Researcher: The target is the protein TusB from Photobacterium, and the binder is an antibody Fv.

Target sequence: MLHTVTRSPFQSHALAQCLQFICAGDEILLLEDAVNVAVSENIYFDLIKNIGVKIYLLEADIIARGLQDKCDKSLDVIDYKGFVFLTEQHAQHMRWA

Starting Fv: VH: QVQLQESGPGLVKPSETLSLTCTVSGFSINSSDWHWVRQAPGKGLEWLGVINSDGETAYNTPFTSRLTISVDTSKNQFSLKLSSVTAADTAVYYCARYGHRGSVHWGQGTLVTVSS VL: EIVLTQSPDFQSVTPKEKVTITCRASQSVLIYLHWYQQKPDQSPKLLIKHGSTLASGIPSRFSGSGSGTDFTLTINSLEAEDAATYYCQQVLLLPTTFGQGTKLEIK

The predicted pose of the binder on its target:
């Protein structure tokens, strides 16, 4: 299953709720304000690093928020082509907001 | 090594605004989230709020109408303003940084007394 | 809001004894719970992070266990310097919340 999260964990419980439902083989895509978790020195970074599934971030949303120089280099950043590919790889999708 | 130091007036009159500053050394304020926690005398720890590197804030529910947290990047400082204080706001105030890998750094704390 | 309930509120203990403090969350926090020690007139000191990982510089007599809603801090062979108040904190959701504290005193 592909999970998409669009809200910042500083503003919404969406990411935490998503993490409680994750199963093996699922993947997570962080969109919109959820990309703020990508800054390496924040309370939520360890959440995304310890969950055991692949997590992707949309490049357009990182650029829109000026986060290019603040993001941890270990994270998988994808463009819109990568987004389309990721959505095609999963038959089921769930959106968290 | 990261160090945090609270500063500000130790005495504030009721109904006025409590204002504190945390000076950060050993780390850039732009790359972390910054927290305020307080402890009334003889009581437990109470989280007040946070500001992240993108300027987003989150405040504990009782404080949403009275609390402002802000950052001054030129001074490597972040601040707390708590308006309309009463004696119930008398506490030791701590600034804190939650880093990655579960690291946590606390300031030494500063006592603020609200009294006429 | 996630409420954390510690037990006991207070314990008077003899040196060299094993001490167990529990923290129960009102809903699952996965592994995202920290334990702190606070001595009078001092800042809280991180003991255990993420339920079970010993923080840097903390003696091995401290250990943590649990996940989900039930967490335990254990002090094996209590020392006099361990007299303090202990707090759990959940770091899964904002507002982050603390337990009410457990005060340990030496008999």
């Amino acid at each position: 299953m592909l999970h998409t999260v669009t809200r910042s964990p500083f503003q919404s419980h969406a990411l935490a709720q998503c993490l409680q439902f994750i199963c093996a083989g699922d993947e997570i895509l962080l969109l919109e304000d959820a990309v703020n978790v990508a800054v390496s020195e924040n309370i939520y970074f360890d959440l995304i690093k310890n969950i055991g599934v692949k997590i992707y971030l949309l490049e357009a949303d990182i650029i829109a928020r000026g986060l290019q120089d603040k993001c941890d280099k270990s994270l998988d950043v994808i463009d819109y082509k990568g987004f389309v590919f990721l959505t095609e790889q999963h038959a089921q999708h769930m959106r968290w907001a | 090594q990261v160090q945090l130091q609270e500063s500000g007036p130790g005495l504030v009159k009721p109904s006025e605004t409590l204002s504190l500053t945390c000076t950060v050394s050993g780390f850039s304020i732009n790359s972390s989230d910054w927290h305020w926690v307080r402890q009334a005398p003889g009581k437990g720890l109470e989280w007040l709020g946070v500001i992240n590197s993108d300027g987003e804030t989150a405040y504990n529910t009782p404080f949403t109408s009275r609390l402002t947290i802000s950052v001054d990047t030129s001074k490597n400082q972040f601040s707390l303003k708590l308006s309309s204080v009463t004696a119930a706001d008398t506490a030791v105030y701590y600034c804190a940084r939650y880093g990655h890998r579960g690291s946590v750094h606390w300031g030494q704390g500063t006592l603020v007394t609200v009294s006429s | 809001e996630i409420v954390l309930t510690q037990s006991p509120d207070f314990q008077s203990v003899t040196p060299k004894e094993k001490v167990t403090i529990t923290c129960r969350a009102s809903q699952s926090v996965l592994i995202y719970l920290h334990w702190y020690q606070q001595k009078p007139d001092q800042s809280p000191k991180l003991l255990i992070k993420h339920g079970s990982t010993l923080a840097s510089g903390i003696p091995s007599r401290f250990s943590g266990s649990g996940s989900g809603t039930d967490f335990t801090l254990t002090i094996n062979s209590l020392e006099a310097e361990d007299a303090a108040t202990y707090y759990c904190q959940q770091v899964l959701l904002l507002p982050t919340t603390f337990g009410q504290g457990t005060k340990l005193e030496i008999k």

Where does the antibody sit?

Modeller: Across loops bearing Phe10 and Glu41, and helical stretches including His13 to Gln20 and Ile43 to Leu47. Binder residues carry HC or LC, for heavy or light chain, and the rest are the target's. Numbering is sequential along each chain. All structures and outcomes here come from computation, not measurement.

Researcher: What happens with leucine in place of HC Asp54?

Modeller: The aspartate, in CDR-H2, only grazes Asn36 and Leu67. The swap is predicted to improve binding, and this mutant becomes the current lead. Leucine nestles against Asn36, Val39 and Leu67, a largely hydrophobic patch that probably suits it better than a charged group.

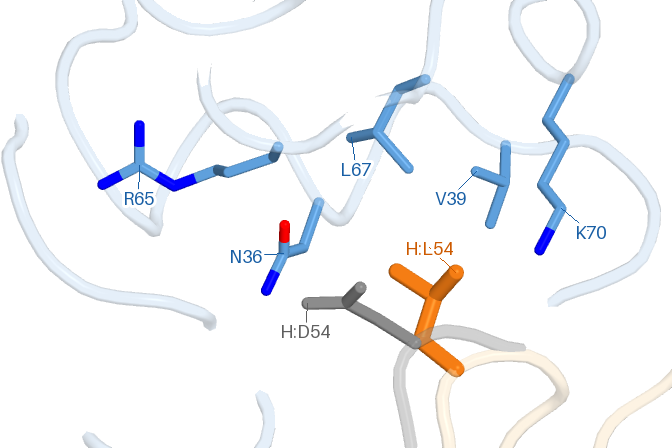
Leucine (orange) in place of HC Asp54 (gray), with target residues in blue, including Asn36, Val39 and Leu67. These views use one predicted model apiece and draw its polar contacts as dashes; the discussion ignores those that don't recur across predictions.

Researcher: And glutamine in place of LC His50, together with valine in place of LC Leu94?

Modeller: The CDR-L2 histidine rests on Asp46. The CDR-L3 leucine contacts Phe10 and Tyr44, and its backbone hydrogen-bonds to His13 and Tyr44. Predicted affinity falls, so neither swap stays. Glutamine hardly reaches Asp46 and valine loses Phe10; either loss could be responsible.

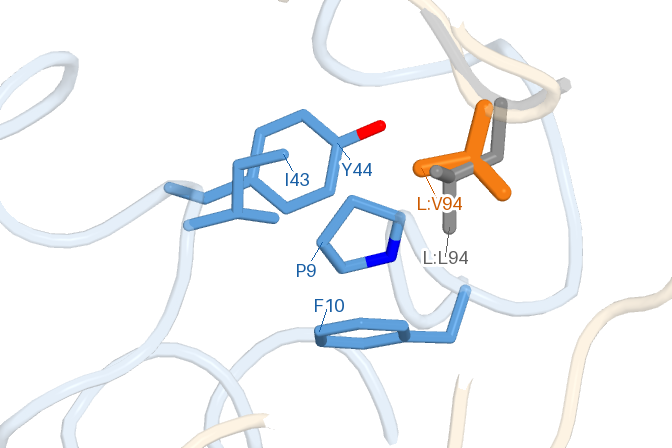
Valine in place of LC Leu94, near target Pro9, Phe10, Ile43 and Tyr44.

Researcher: What about alanine in place of HC Thr57, plus arginine in place of LC Leu94?

Modeller: The threonine's backbone, in CDR-H2, hydrogen-bonds to Gln11, while the leucine lies against Phe10 and Tyr44. This mutant is far inferior by the score and is dropped. No reliable bound arrangement emerges, so contacts cannot explain it. A long, charged side chain may fit that aromatic patch poorly, but the swaps are not separated.

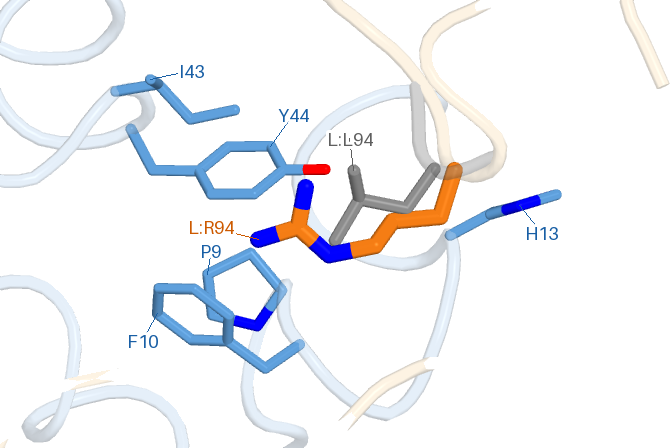
Arginine in place of LC Leu94, with target residues including Phe10, His13 and Tyr44.

Researcher: Leucine in place of LC Ser28?

Modeller: This CDR-L1 serine hydrogen-bonds to Gln20 through its backbone. Predicted affinity holds about level, and serine stays. Leucine keeps the bond and leans on Gln20, apparently to little benefit.

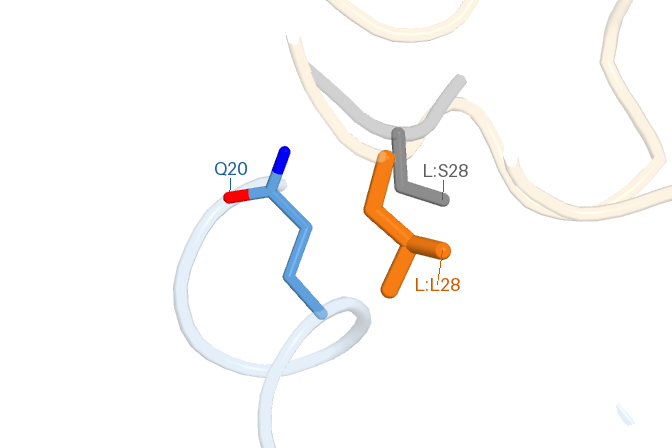
Leucine in place of LC Ser28, beside target Gln20.

Researcher: How does valine in place of HC Thr57 fare?

Modeller: Threonine offers that backbone bond to Gln11. The mutant is roughly equal by the score, leaving the current lead unchanged. Valine loses the bond and merely brushes Phe10, suggesting that the bond matters little.

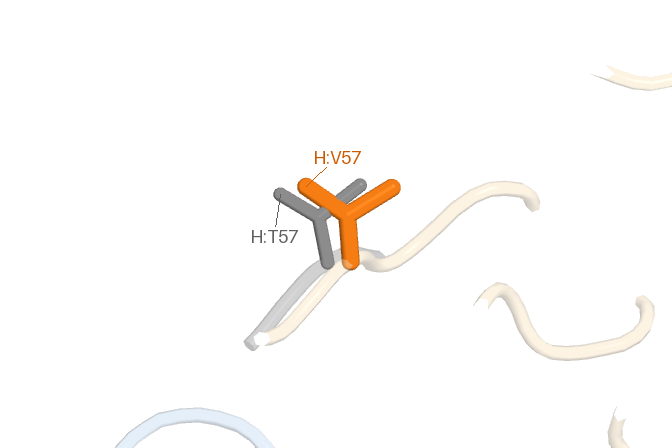
Valine in place of HC Thr57, with no target residue near enough to show.

Researcher: Serine in place of LC Leu93?

Modeller: This CDR-L3 leucine sits against His13 and Ala16. Little change in affinity is expected, and leucine stays. Serine gives up most of that packing, but LC Gln27 gains a hydrogen bond to Gln20, which may compensate.

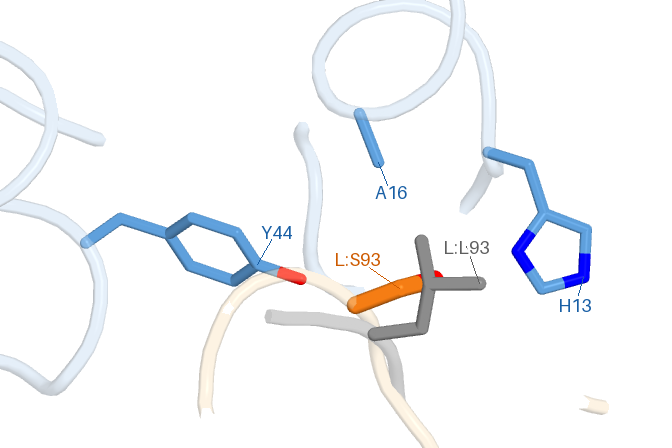
Serine in place of LC Leu93, near target His13, Ala16 and Tyr44.

Researcher: What does isoleucine in place of HC Asn52 do?

Modeller: The asparagine, in CDR-H2, contacts Phe10. The swap is predicted to impair binding and is set aside. Isoleucine still meets Phe10, but HC Leu54 loses Val39, HC Glu56 loses its packing with Asn36, and HC Asp33 loses Phe10. The branched side chain probably unsettles its neighbours.

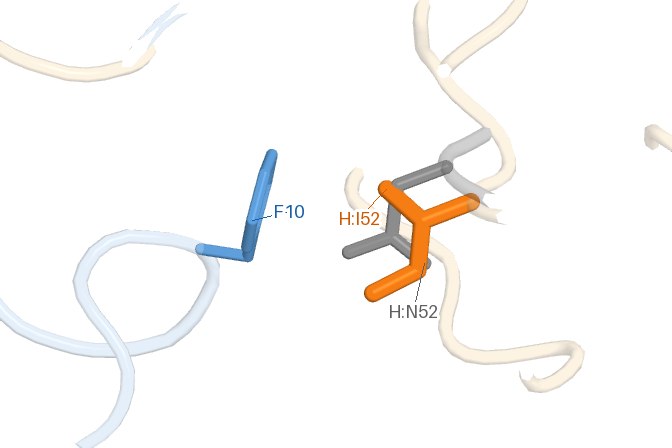
Isoleucine in place of HC Asn52, beside target Phe10.

Researcher: And glycine in place of HC Ser32?

Modeller: In the current lead, this CDR-H1 serine scarcely meets Glu41. Predicted affinity rises, and glycine is carried forward. It forms a backbone-to-backbone hydrogen bond with Glu41, perhaps because its conformational freedom lets the loop settle closer.

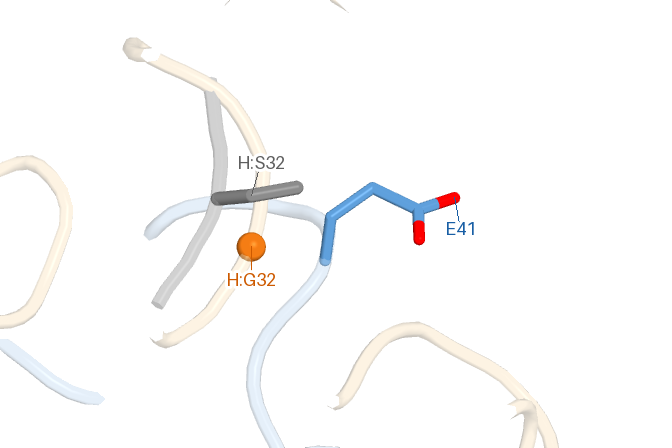
Glycine in place of HC Ser32, beside target Glu41.

Researcher: Glutamate in place of LC Leu94?

Modeller: Leucine contacts Phe10 and Tyr44, with a backbone bond to His13. The swap is expected to reduce affinity, so leucine remains. Glutamate keeps those contacts and even hydrogen-bonds to Tyr44, but partly burying a charge among aromatic rings likely costs more than the bond returns.

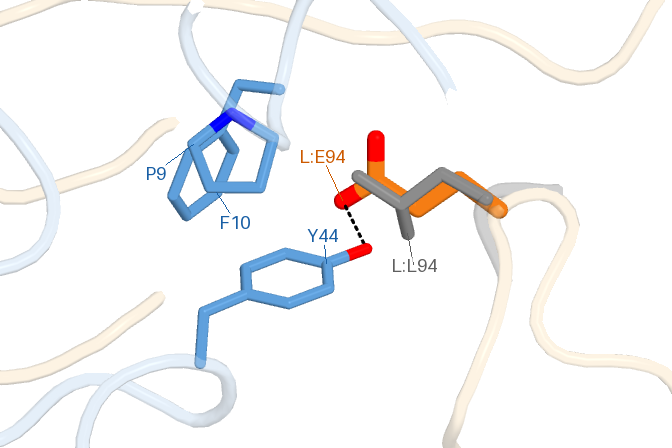
Glutamate in place of LC Leu94, near target Pro9, Phe10 and Tyr44.

Researcher: How about tyrosine in place of LC Leu92?

Modeller: This CDR-L3 leucine touches Ala16, Gln20 and Leu47. The mutant is superior by the score and becomes the current lead. Tyrosine lies against Ala16 and Gln20, hydrogen-bonding to Gln20 and the Ala16 backbone, while LC Ser28 gains a side-chain bond to Gln20. A ring with a polar tip seems to suit this partly polar helix face.

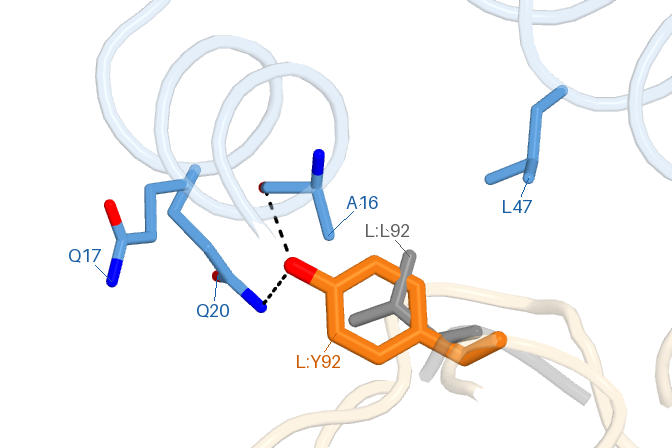
Tyrosine in place of LC Leu92, near target Ala16, Gln17, Gln20 and Leu47.

Researcher: Arginine in place of HC His100, combined with valine in place of LC Leu93?

Modeller: The CDR-H3 histidine rests on Glu41 and hydrogen-bonds to it; the leucine contacts His13 and Ala16. The pair is expected to enhance affinity, and both join the current lead. Arginine forms salt bridges with Glu41 and Asp72 and lies against Phe45, while valine keeps only His13. Charge pairing is a plausible reason, though neither swap is assessed alone.

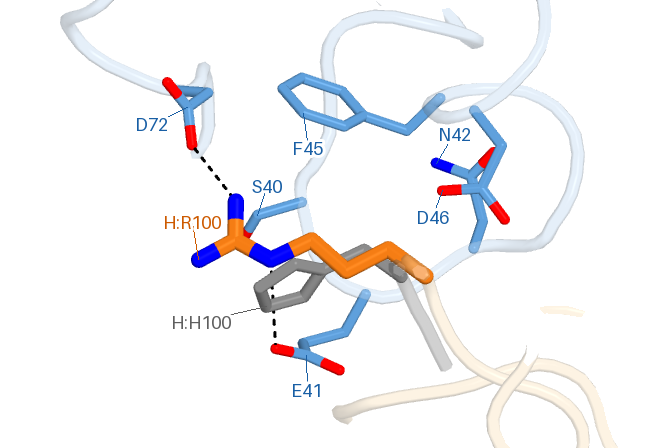
Arginine in place of HC His100, with target residues including Glu41, Phe45 and Asp72.

Researcher: What about valine in place of LC Leu94 by itself?

Modeller: Leucine still sits against Phe10 and Tyr44. Predicted affinity is essentially unchanged, and leucine stays. Here valine reaches both rings, so a smaller hydrophobic residue seems adequate. That casts suspicion on the glutamine paired with it earlier, although the current lead has since changed.

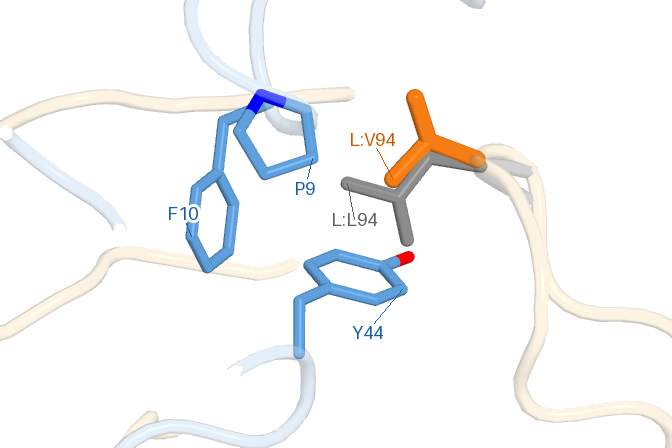
Valine in place of LC Leu94, near target Pro9, Phe10 and Tyr44.

Researcher: Methionine in place of HC Thr57, with serine in place of HC Gly99?

Modeller: The threonine now just skims Phe10, and the CDR-H3 glycine lightly touches Glu41, Asn42, Ile43 and Asp46. The mutant is comparable by the score, and neither swap is kept. Methionine stays peripheral, while serine contacts and hydrogen-bonds to Glu41, which may already be well supplied with partners.

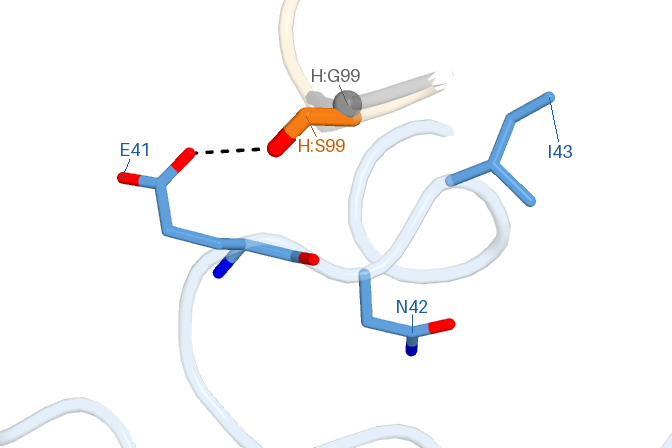
Serine in place of HC Gly99, near target Glu41, Asn42 and Ile43.

Researcher: Methionine in place of HC Asn52?

Modeller: Asparagine shares Phe10 with HC Val50 and HC Glu56. Predicted affinity falls sharply, so asparagine stays. Methionine touches the ring, but both neighbours lose it, and HC Glu56 loses its hydrogen bond to Asn36. The longer side chain probably crowds them out.

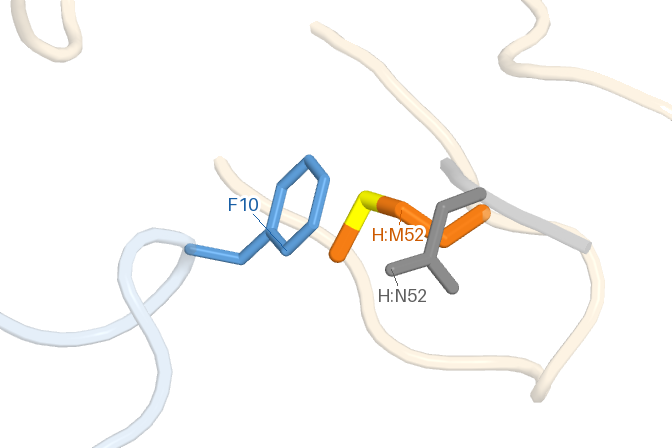
Methionine in place of HC Asn52, beside target Phe10.

Researcher: And tryptophan in place of HC Asn52?

Modeller: The starting point is the same Phe10 contact. This swap is predicted to impair binding severely and is discarded. Tryptophan reaches Phe10, Asn36 and Asn42, yet the neighbours suffer the same losses as with methionine. Added contacts apparently cannot repay that disruption.

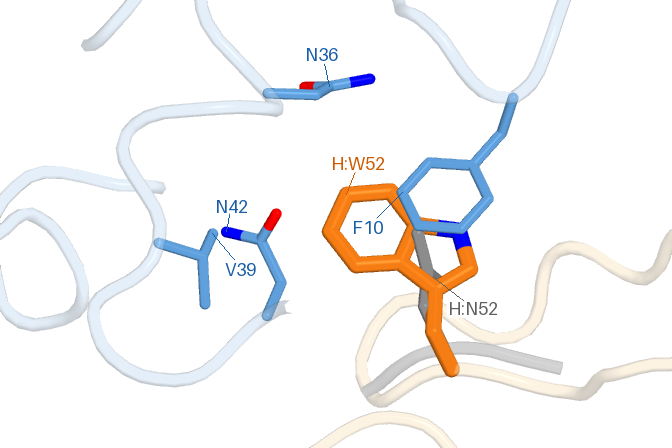
Tryptophan in place of HC Asn52, near target Phe10, Asn36, Val39 and Asn42.

Researcher: Lysine in place of LC Tyr32?

Modeller: This CDR-L1 tyrosine covers Asp46 and Leu47 and hydrogen-bonds to the Asp46 backbone. Expected affinity is much the same, and tyrosine remains. Lysine keeps Leu47 and bonds to the Ile43 backbone instead; gains and losses elsewhere may cancel.

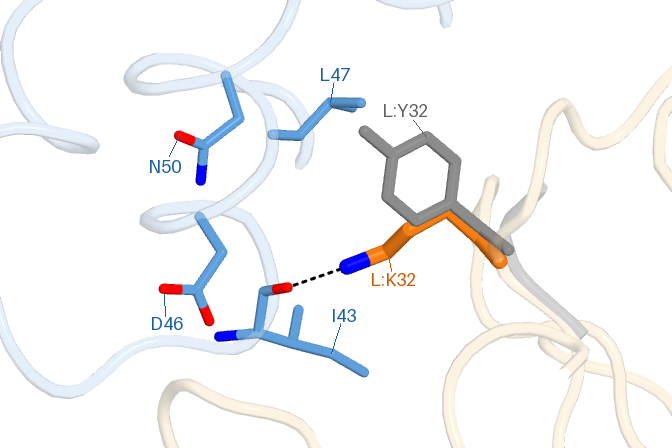
Lysine in place of LC Tyr32, near target Ile43, Asp46, Leu47 and Asn50.

Researcher: Threonine in place of HC Ser31?

Modeller: The serine, in CDR-H1, rests against Glu41. The swap is predicted to leave binding about the same and is not adopted. Threonine makes the same contact, its extra methyl seemingly adding little.

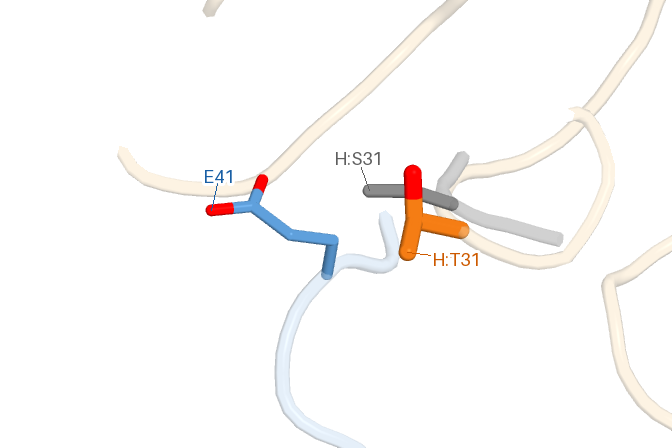
Threonine in place of HC Ser31, beside target Glu41.

Researcher: Which design ranks highest overall?

Modeller: The one carrying HC Gly32, HC Leu54, HC Arg100, LC Tyr92 and LC Val93. It is far superior to the start by the score, with a confidently predicted interface.

Its sequence: VH: QVQLQESGPGLVKPSETLSLTCTVSGFSINSGDWHWVRQAPGKGLEWLGVINSLGETAYNTPFTSRLTISVDTSKNQFSLKLSSVTAADTAVYYCARYGRRGSVHWGQGTLVTVSS VL: EIVLTQSPDFQSVTPKEKVTITCRASQSVLIYLHWYQQKPDQSPKLLIKHGSTLASGIPSRFSGSGSGTDFTLTINSLEAEDAATYYCQQVYVLPTTFGQGTKLEIK

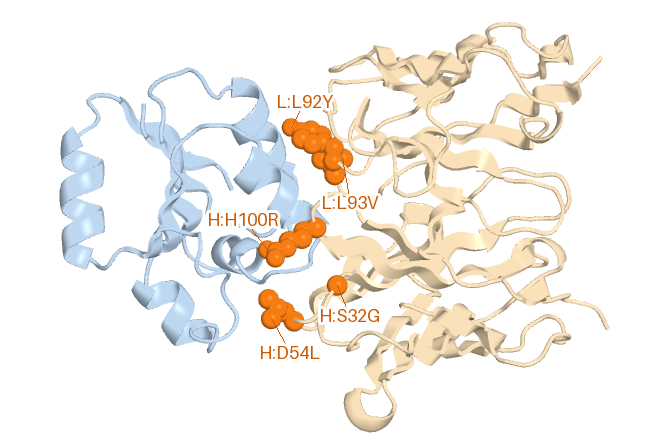
The whole complex, with the target pale blue, the binder pale orange and side chains that differ from the start as orange spheres.

Researcher: So what does this target want from a binder?

Modeller: The predictions favor hydrophobic side chains at HC 54, facing Val39 and Leu67, and at LC 94, where leucine or valine meets Phe10 and Tyr44. They favor compact asparagine at HC 52, sharing Phe10 with HC Val50 and HC Glu56, and tyrosine at LC 92 to pack and hydrogen-bond around Ala16 and Gln20. Glu41 is best served by glycine's backbone at HC 32 and nearby positive charge, from HC Arg97 and probably HC Arg100, which also reaches Asp72.

HC 31, HC 57, LC 28, LC 32 and LC 93 appear more forgiving. The predictions argue against charge at HC 54 or LC 94, and against bulkier hydrophobic residues at HC 52, which seem to cost their neighbours' contacts.